Designing a minibinder for a DsrE family protein

The target was a DsrE family protein from Alteromonadaceae, possibly a single domain of a longer chain. Its binding site took in the strand at the end of the chain, neighbouring helical surface and several histidines near the amino terminus. All structures and outcomes described here were predicted by computation, and none was measured in an assay.

Target sequence: MHNHKHAIVFTQSPFATDKGKEGLELALTLATYEQPIALFFTGQAPLQLAKNINSDLLQRKNYTQGFNALDLYDIEQVYINAQSLDELQLNQRDLSIAAQVLSTEEFVAKLSHFDVVLQF

Starting binder, 67 residues: MTEEELEERIRRKARRRSERYGDGVVFRESGDRAYIRISRADGSVYRFSFPREDFEYYAAIILRLLQ

In the starting model, the binder's third strand paired with the target's last strand, forming backbone hydrogen bonds to target Val117 and Gln119. Binder Arg20 and Arg40 formed salt bridges with target Glu22, and Arg40 also reached target Asp18. The binder's second helix lay against target His6, Val116 and Phe120. Each new design made one change to the binder in the best design so far and was compared with it.

The first change was Tyr58→Ser, in the second helix, where the tyrosine hydrogen-bonded to target His6 and packed against both it and Val116. The design was a much poorer predicted binder. It could not be placed reliably on the target, perhaps because a small polar side chain offered too little nonpolar surface beside target Val116.

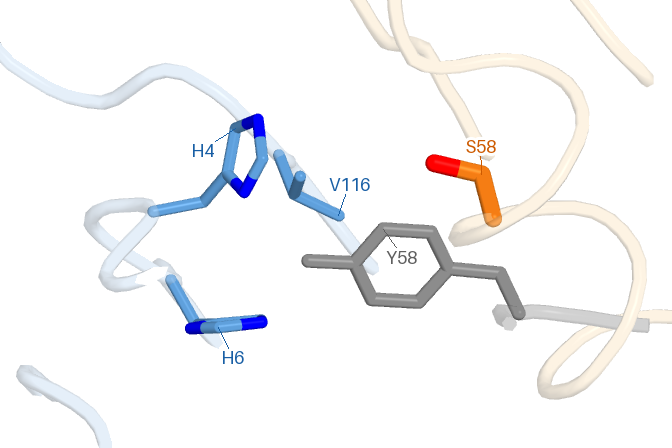
Tyr58→Ser with target His4, His6 and Val116, showing, as in all close-ups, the old side chain in gray, the new in orange and the target's residues in blue. Dashes in these pictures mark polar contacts in a single prediction; only those that persist from model to model count as bonds in the text.

Arg33→Tyr altered the second strand, replacing a residue that hydrogen-bonded to the backbone of target Asp115. This made a poorer predicted binder. The tyrosine only grazed that aspartate, and new contacts from binder Glu53 and Tyr57 to target His2 and Met1, respectively, did not compensate. A long, flexible hydrogen-bond donor probably reached the backbone more easily than a rigid ring.

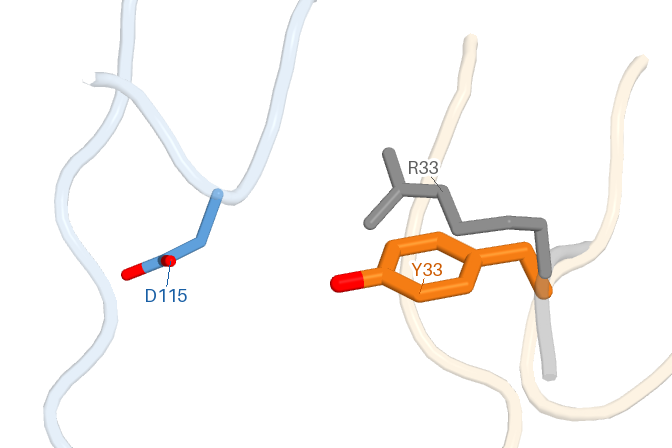
Arg33→Tyr with target Asp115.

In the third strand, Phe50 rested on target Val116. With Phe50→Asp, the design became a far poorer predicted binder. The aspartate made no lasting contact and the binder shifted, losing the salt bridge from its Arg20 to target Glu22 and bringing its Arg40 near the like charge of target Lys19. Some new polar contacts formed, but placing a carboxylate against a hydrophobic surface was probably too costly.

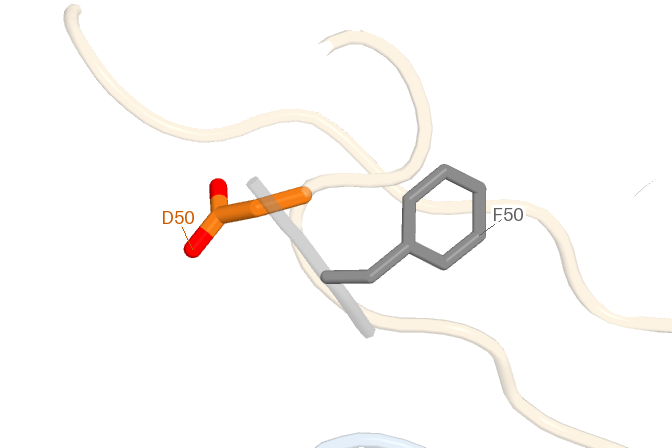
Phe50→Asp, with the old binder laid onto the new pose and no target residue near enough to draw.

The next residue along packed against target His4 and underwent the change Pro51→Leu. A much poorer predicted binder resulted, with no dependable binding arrangement. Proline restricts the backbone, so it may have set the shape of the strand's end in a way that leucine could not.

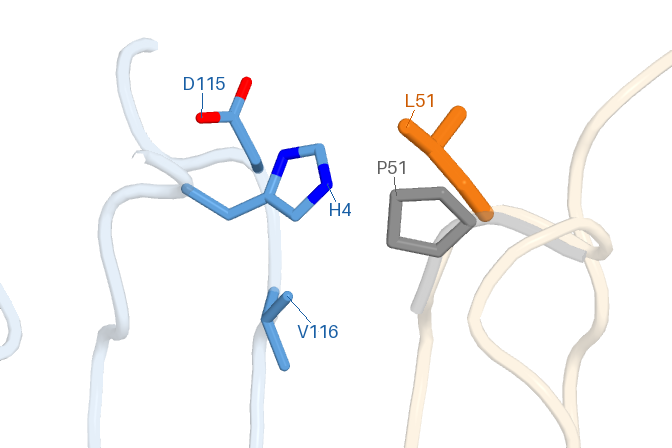
Pro51→Leu with target His4, Asp115 and Val116.

Phe48→Ile exchanged the third-strand ring lying on target Leu118 and Phe120 for a branched aliphatic group. The design was a far poorer predicted binder, and its position on the target was uncertain. Isoleucine is hydrophobic and favors strands, so the missing property was probably the reach or flat face of the ring.

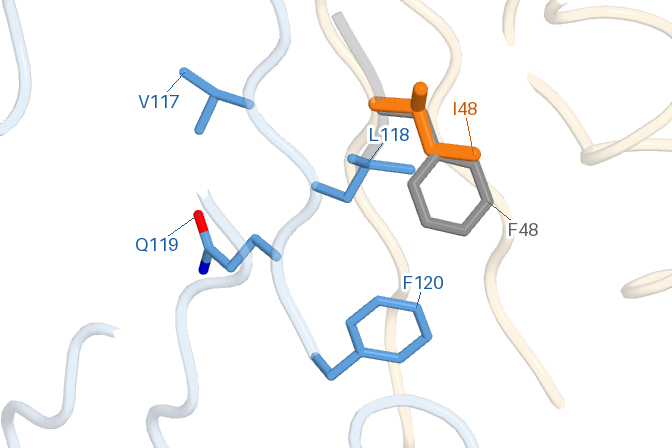
Phe48→Ile with target Val117, Leu118, Gln119 and Phe120.

Ser18→Ala changed a binder loop residue that had no persistent contact with the target. It gave a poorer predicted binder. The alanine also stayed clear of the target, and binder Tyr46 gained packing on target Glu22, but the salt bridges from binder Arg20 to target Glu22 and from binder Arg40 to target Asp18 disappeared. Direct contacts did not explain this; the serine may have helped shape the loop carrying Arg20.

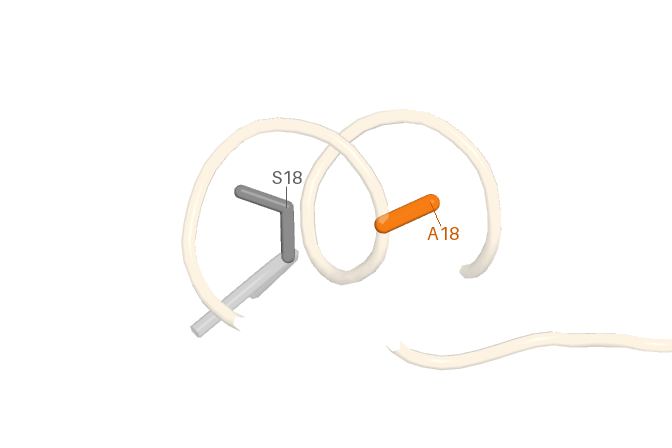
Ser18→Ala, with the old binder laid onto the new pose and no target residue within drawing range.

Phe48→Glu put an acidic side chain in place of the ring that covered target Leu118 and Phe120. This too was a much poorer predicted binder, for which no trustworthy complex emerged. Besides removing the aromatic surface, the change would have forced a charge into nonpolar surroundings with little to replace its water.

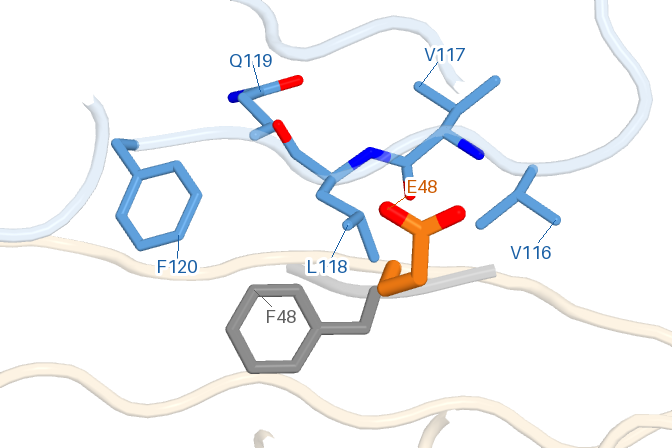
Phe48→Glu, laid onto the earlier design's pose, with target residues Val116 through Phe120.

Tyr58→Trp enlarged the helix residue that met target His6 and Val116. The outcome was a far poorer predicted binder. Tryptophan packed on both residues and reached target Leu118, but the hydrogen bond to His6 was lost, as was the bridge from binder Arg20 to target Glu22. The bulky ring may have disturbed how the helix sat, despite touching more of the target.

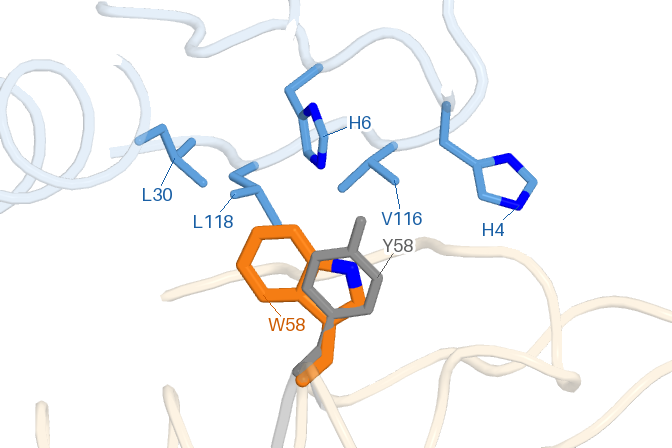
Tyr58→Trp with target His4, His6, Leu30, Val116 and Leu118.

Tyr58→Val replaced the same tyrosine, with its hydrogen bond to target His6 and packing on His6 and Val116, by a short nonpolar residue. This design was a better predicted binder, and the change was carried forward. Valine only brushed target Val116, but binder Tyr57 took over the hydrogen bond and packing at target His6, and binder Ile61 settled onto target Leu26. Binder Pro51 left target His4. Together, the variants suggested that position 58 suited a compact hydrophobic group that let its neighbours approach: tryptophan seemed too large, and serine too small or polar.

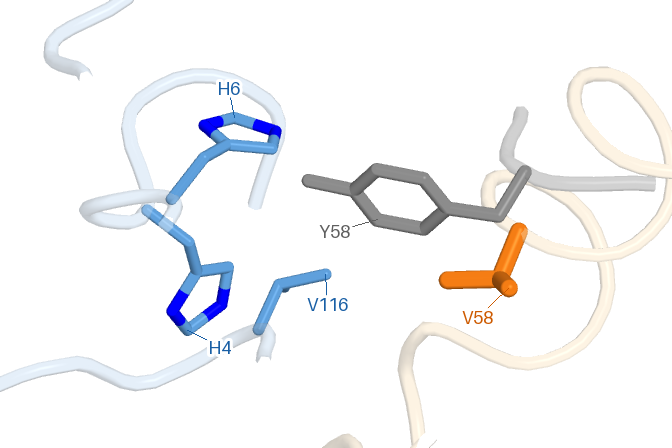
Tyr58→Val with target His4, His6 and Val116.

In the Val58 design, Ile61→Tyr changed the second-helix residue now packed on target Leu26. It produced a much poorer predicted binder. The tyrosine touched target Leu26 and Phe120, and contacts with target His4 were added. However, binder Arg40 lost target Asp18 and Lys19, and binder Asp42 lost its hydrogen bond to target Thr17. The larger ring may have tilted the binder away from that end of the site.

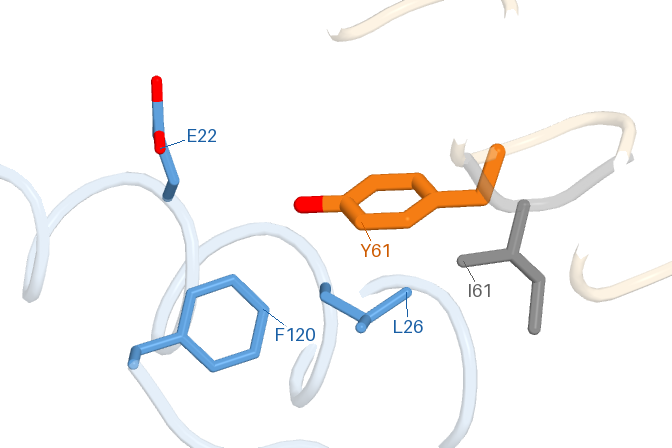
Ile61→Tyr with target Glu22, Leu26 and Phe120.

Asp54, in the loop before the second helix, hydrogen-bonded to target His4 and packed against it. Asp54→Ser yielded a far poorer predicted binder. Serine kept the hydrogen bond but not the packing, and the distant contacts of binder Arg40 and Asp42 with target Thr17, Asp18 and Lys19 were again lost. The size or charge of aspartate apparently mattered beyond the hydrogen bond itself.

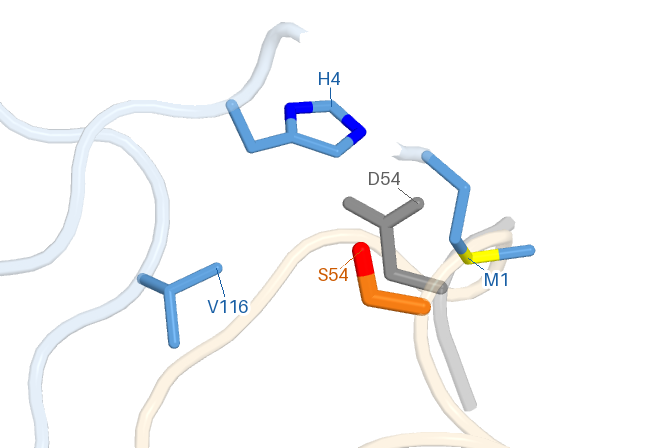
Asp54→Ser with target Met1, His4 and Val116.

Ile61→Met offered a longer, unbranched side chain where isoleucine met target Leu26. The design was a much poorer predicted binder. Methionine no longer packed on that leucine and only skimmed target Leu30 and Val116, while binder Arg40 released target Asp18 and Lys19. Taken with the tyrosine result, this suggested that the position needed isoleucine's compact, branched shape.

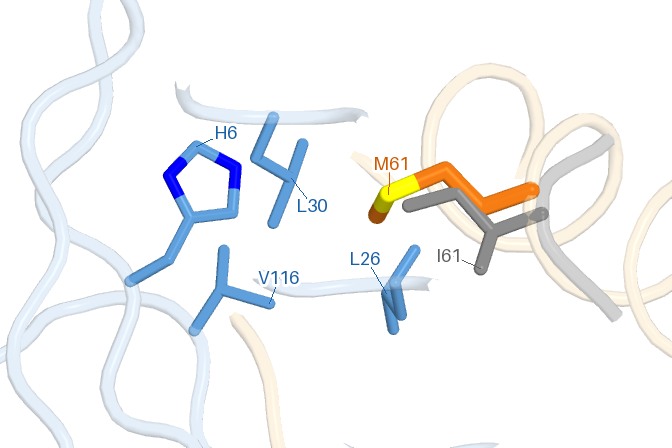
Ile61→Met with target His6, Leu26, Leu30 and Val116.

Tyr57→Gly removed the helix side chain that hydrogen-bonded to and packed on target His6. The result was a poorer predicted binder. Glycine made no stable contact, and binder Arg40 and Asp42 lost contacts once more, although binder Ser44 reached target Thr17 and binder Glu53 reached target His4. Losing the histidine's partner was the likely cause, and glycine may also have loosened the helix.

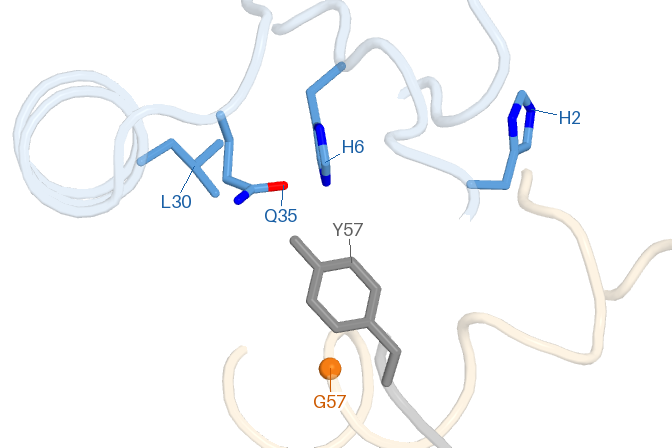
Tyr57→Gly with target His2, His6, Leu30 and Gln35.

Near the end of the second helix, Leu65 packed against target Glu22 and Phe120. Leu65→Phe made the design a far poorer predicted binder. The ring had only marginal contact with the glutamate and no longer packed on the phenylalanine, and the same Arg40 and Asp42 contacts of the binder fell away. A rigid ring probably did not fit the space leucine had filled.

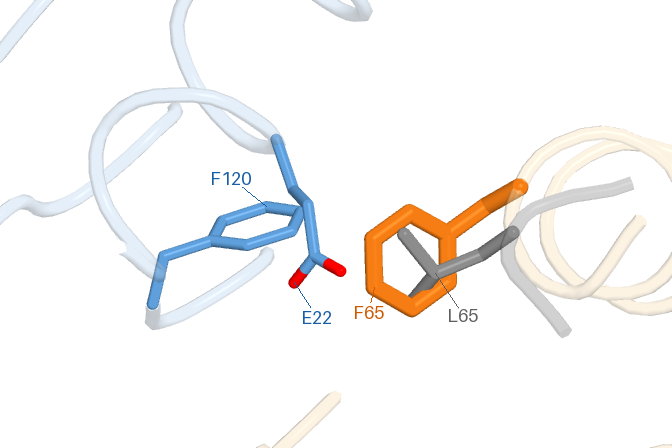
Leu65→Phe with target Glu22 and Phe120.

Tyr46→Leu changed a third-strand residue that packed on target Lys19, Glu22 and Phe120 and hydrogen-bonded to the glutamate. This was a much poorer predicted binder, without a well-defined placement. Tyrosine seemed suited to this boundary between nonpolar and charged surface, since it supplied both a ring and a hydroxyl, and leucine had neither.

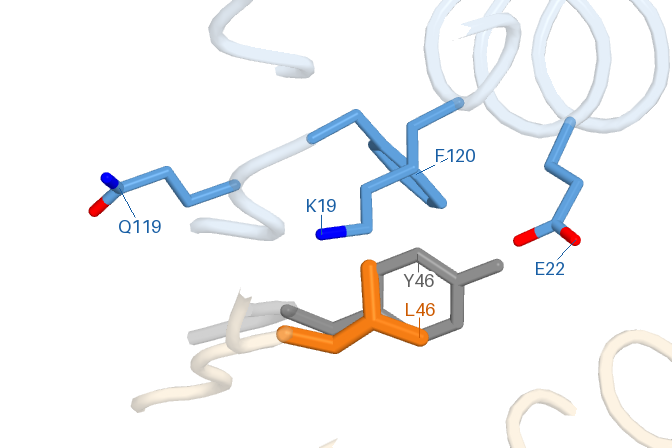
Tyr46→Leu with target Lys19, Glu22, Gln119 and Phe120.

In the loop just before that strand, Val45 made a backbone hydrogen bond to target Lys19. Val45→Pro gave a better predicted binder and was kept alongside Val58. The hydrogen bond survived, presumably through the carbonyl, since proline has no amide hydrogen. The backbone of binder Ser44 now bonded to the same lysine. Proline may have held the loop in a shape that presented its carbonyls to the positive charge.

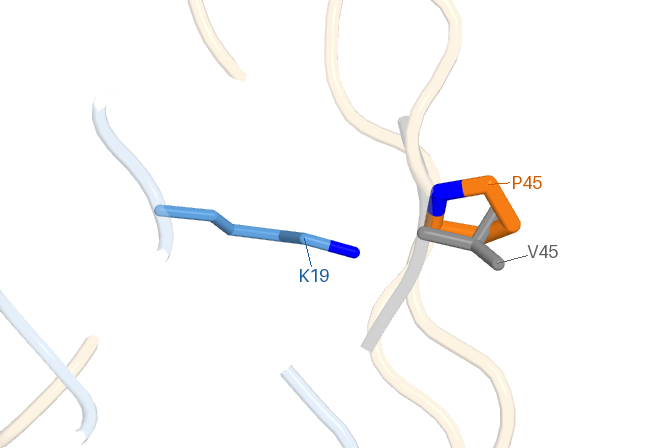
Val45→Pro with target Lys19.

In the design carrying Pro45 and Val58, Leu65→Arg introduced a positive charge where leucine lay on target Glu22 and Phe120. A far poorer predicted binder followed, and no reliable complex was found. Although an acid was close by, this result and the phenylalanine variant suggested that the position called for snug aliphatic packing.

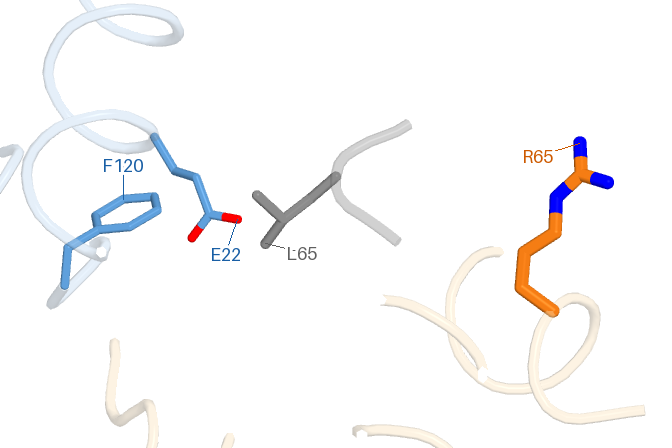
Leu65→Arg, laid onto the earlier design's pose, with target Glu22 and Phe120.

Phe48→Leu placed another hydrophobic side chain at the position facing target Leu118 and Phe120. The design was a much poorer predicted binder and could not be positioned with confidence. Leucine thus fared like isoleucine and glutamate, supporting the inference that this patch needed the broad ring of phenylalanine.

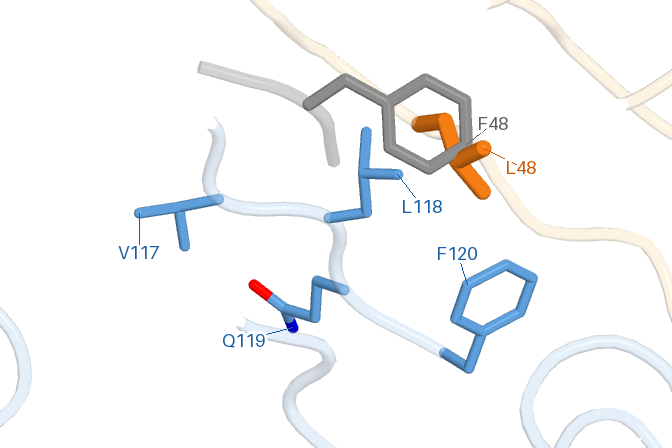
Phe48→Leu with target Val117, Leu118, Gln119 and Phe120.

Ser49→Glu changed a third-strand residue whose backbone hydrogen-bonded to that of target Val117. It proved a far poorer predicted binder. The backbone bond remained, and the contacts gave no explanation for the decline.

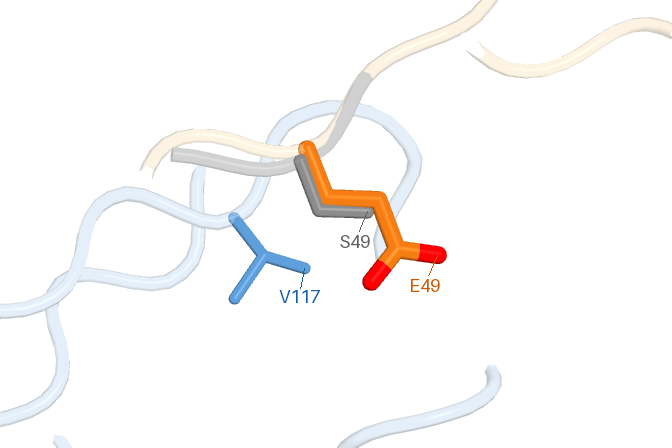
Ser49→Glu with target Val117.

The best design overall combined Tyr58→Val and Val45→Pro. It was a much better predicted binder than the starting design, and its interface was modelled with confidence.

Final binder: MTEEELEERIRRKARRRSERYGDGVVFRESGDRAYIRISRADGSPYRFSFPREDFEYVAAIILRLLQ

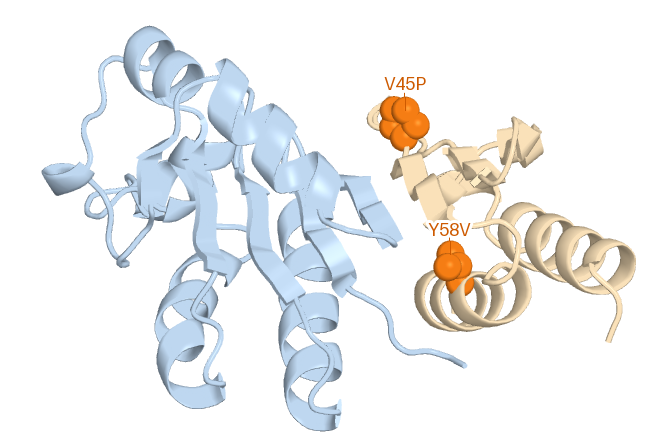
The whole final complex, with the target in pale blue, the binder in pale orange and the side chains that differ from the start as orange spheres.

The predictions favored a binder whose strand paired with target Val117 and Gln119 through the backbones of Ser49 and Arg47. That strand carried aromatic side chains: Phe48 over target Leu118 and Phe120, Phe50 over target Val116, and Tyr46 between target Phe120, Lys19 and Glu22. On the binder's helix, the preference was for a compact nonpolar residue at 58, tyrosine at 57 for target His6, isoleucine at 61 for target Leu26, and leucine at 65 for target Glu22 and Phe120.

Around this core, the favored design set Arg20 and Arg40 against target Asp18 and Glu22, Asp42 against target Thr17, Asp54 against target His4 and Arg33 against the backbone of target Asp115. Pro45 helped offer loop backbone to target Lys19, while binder Ser18 and Pro51 were best retained. The predictions argued against charges at binder positions 48, 49, 50 and 65, aliphatic substitutes for the rings at 46 and 48, and added bulk at 58, 61 and 65, where a larger side chain was accompanied by lost contacts elsewhere.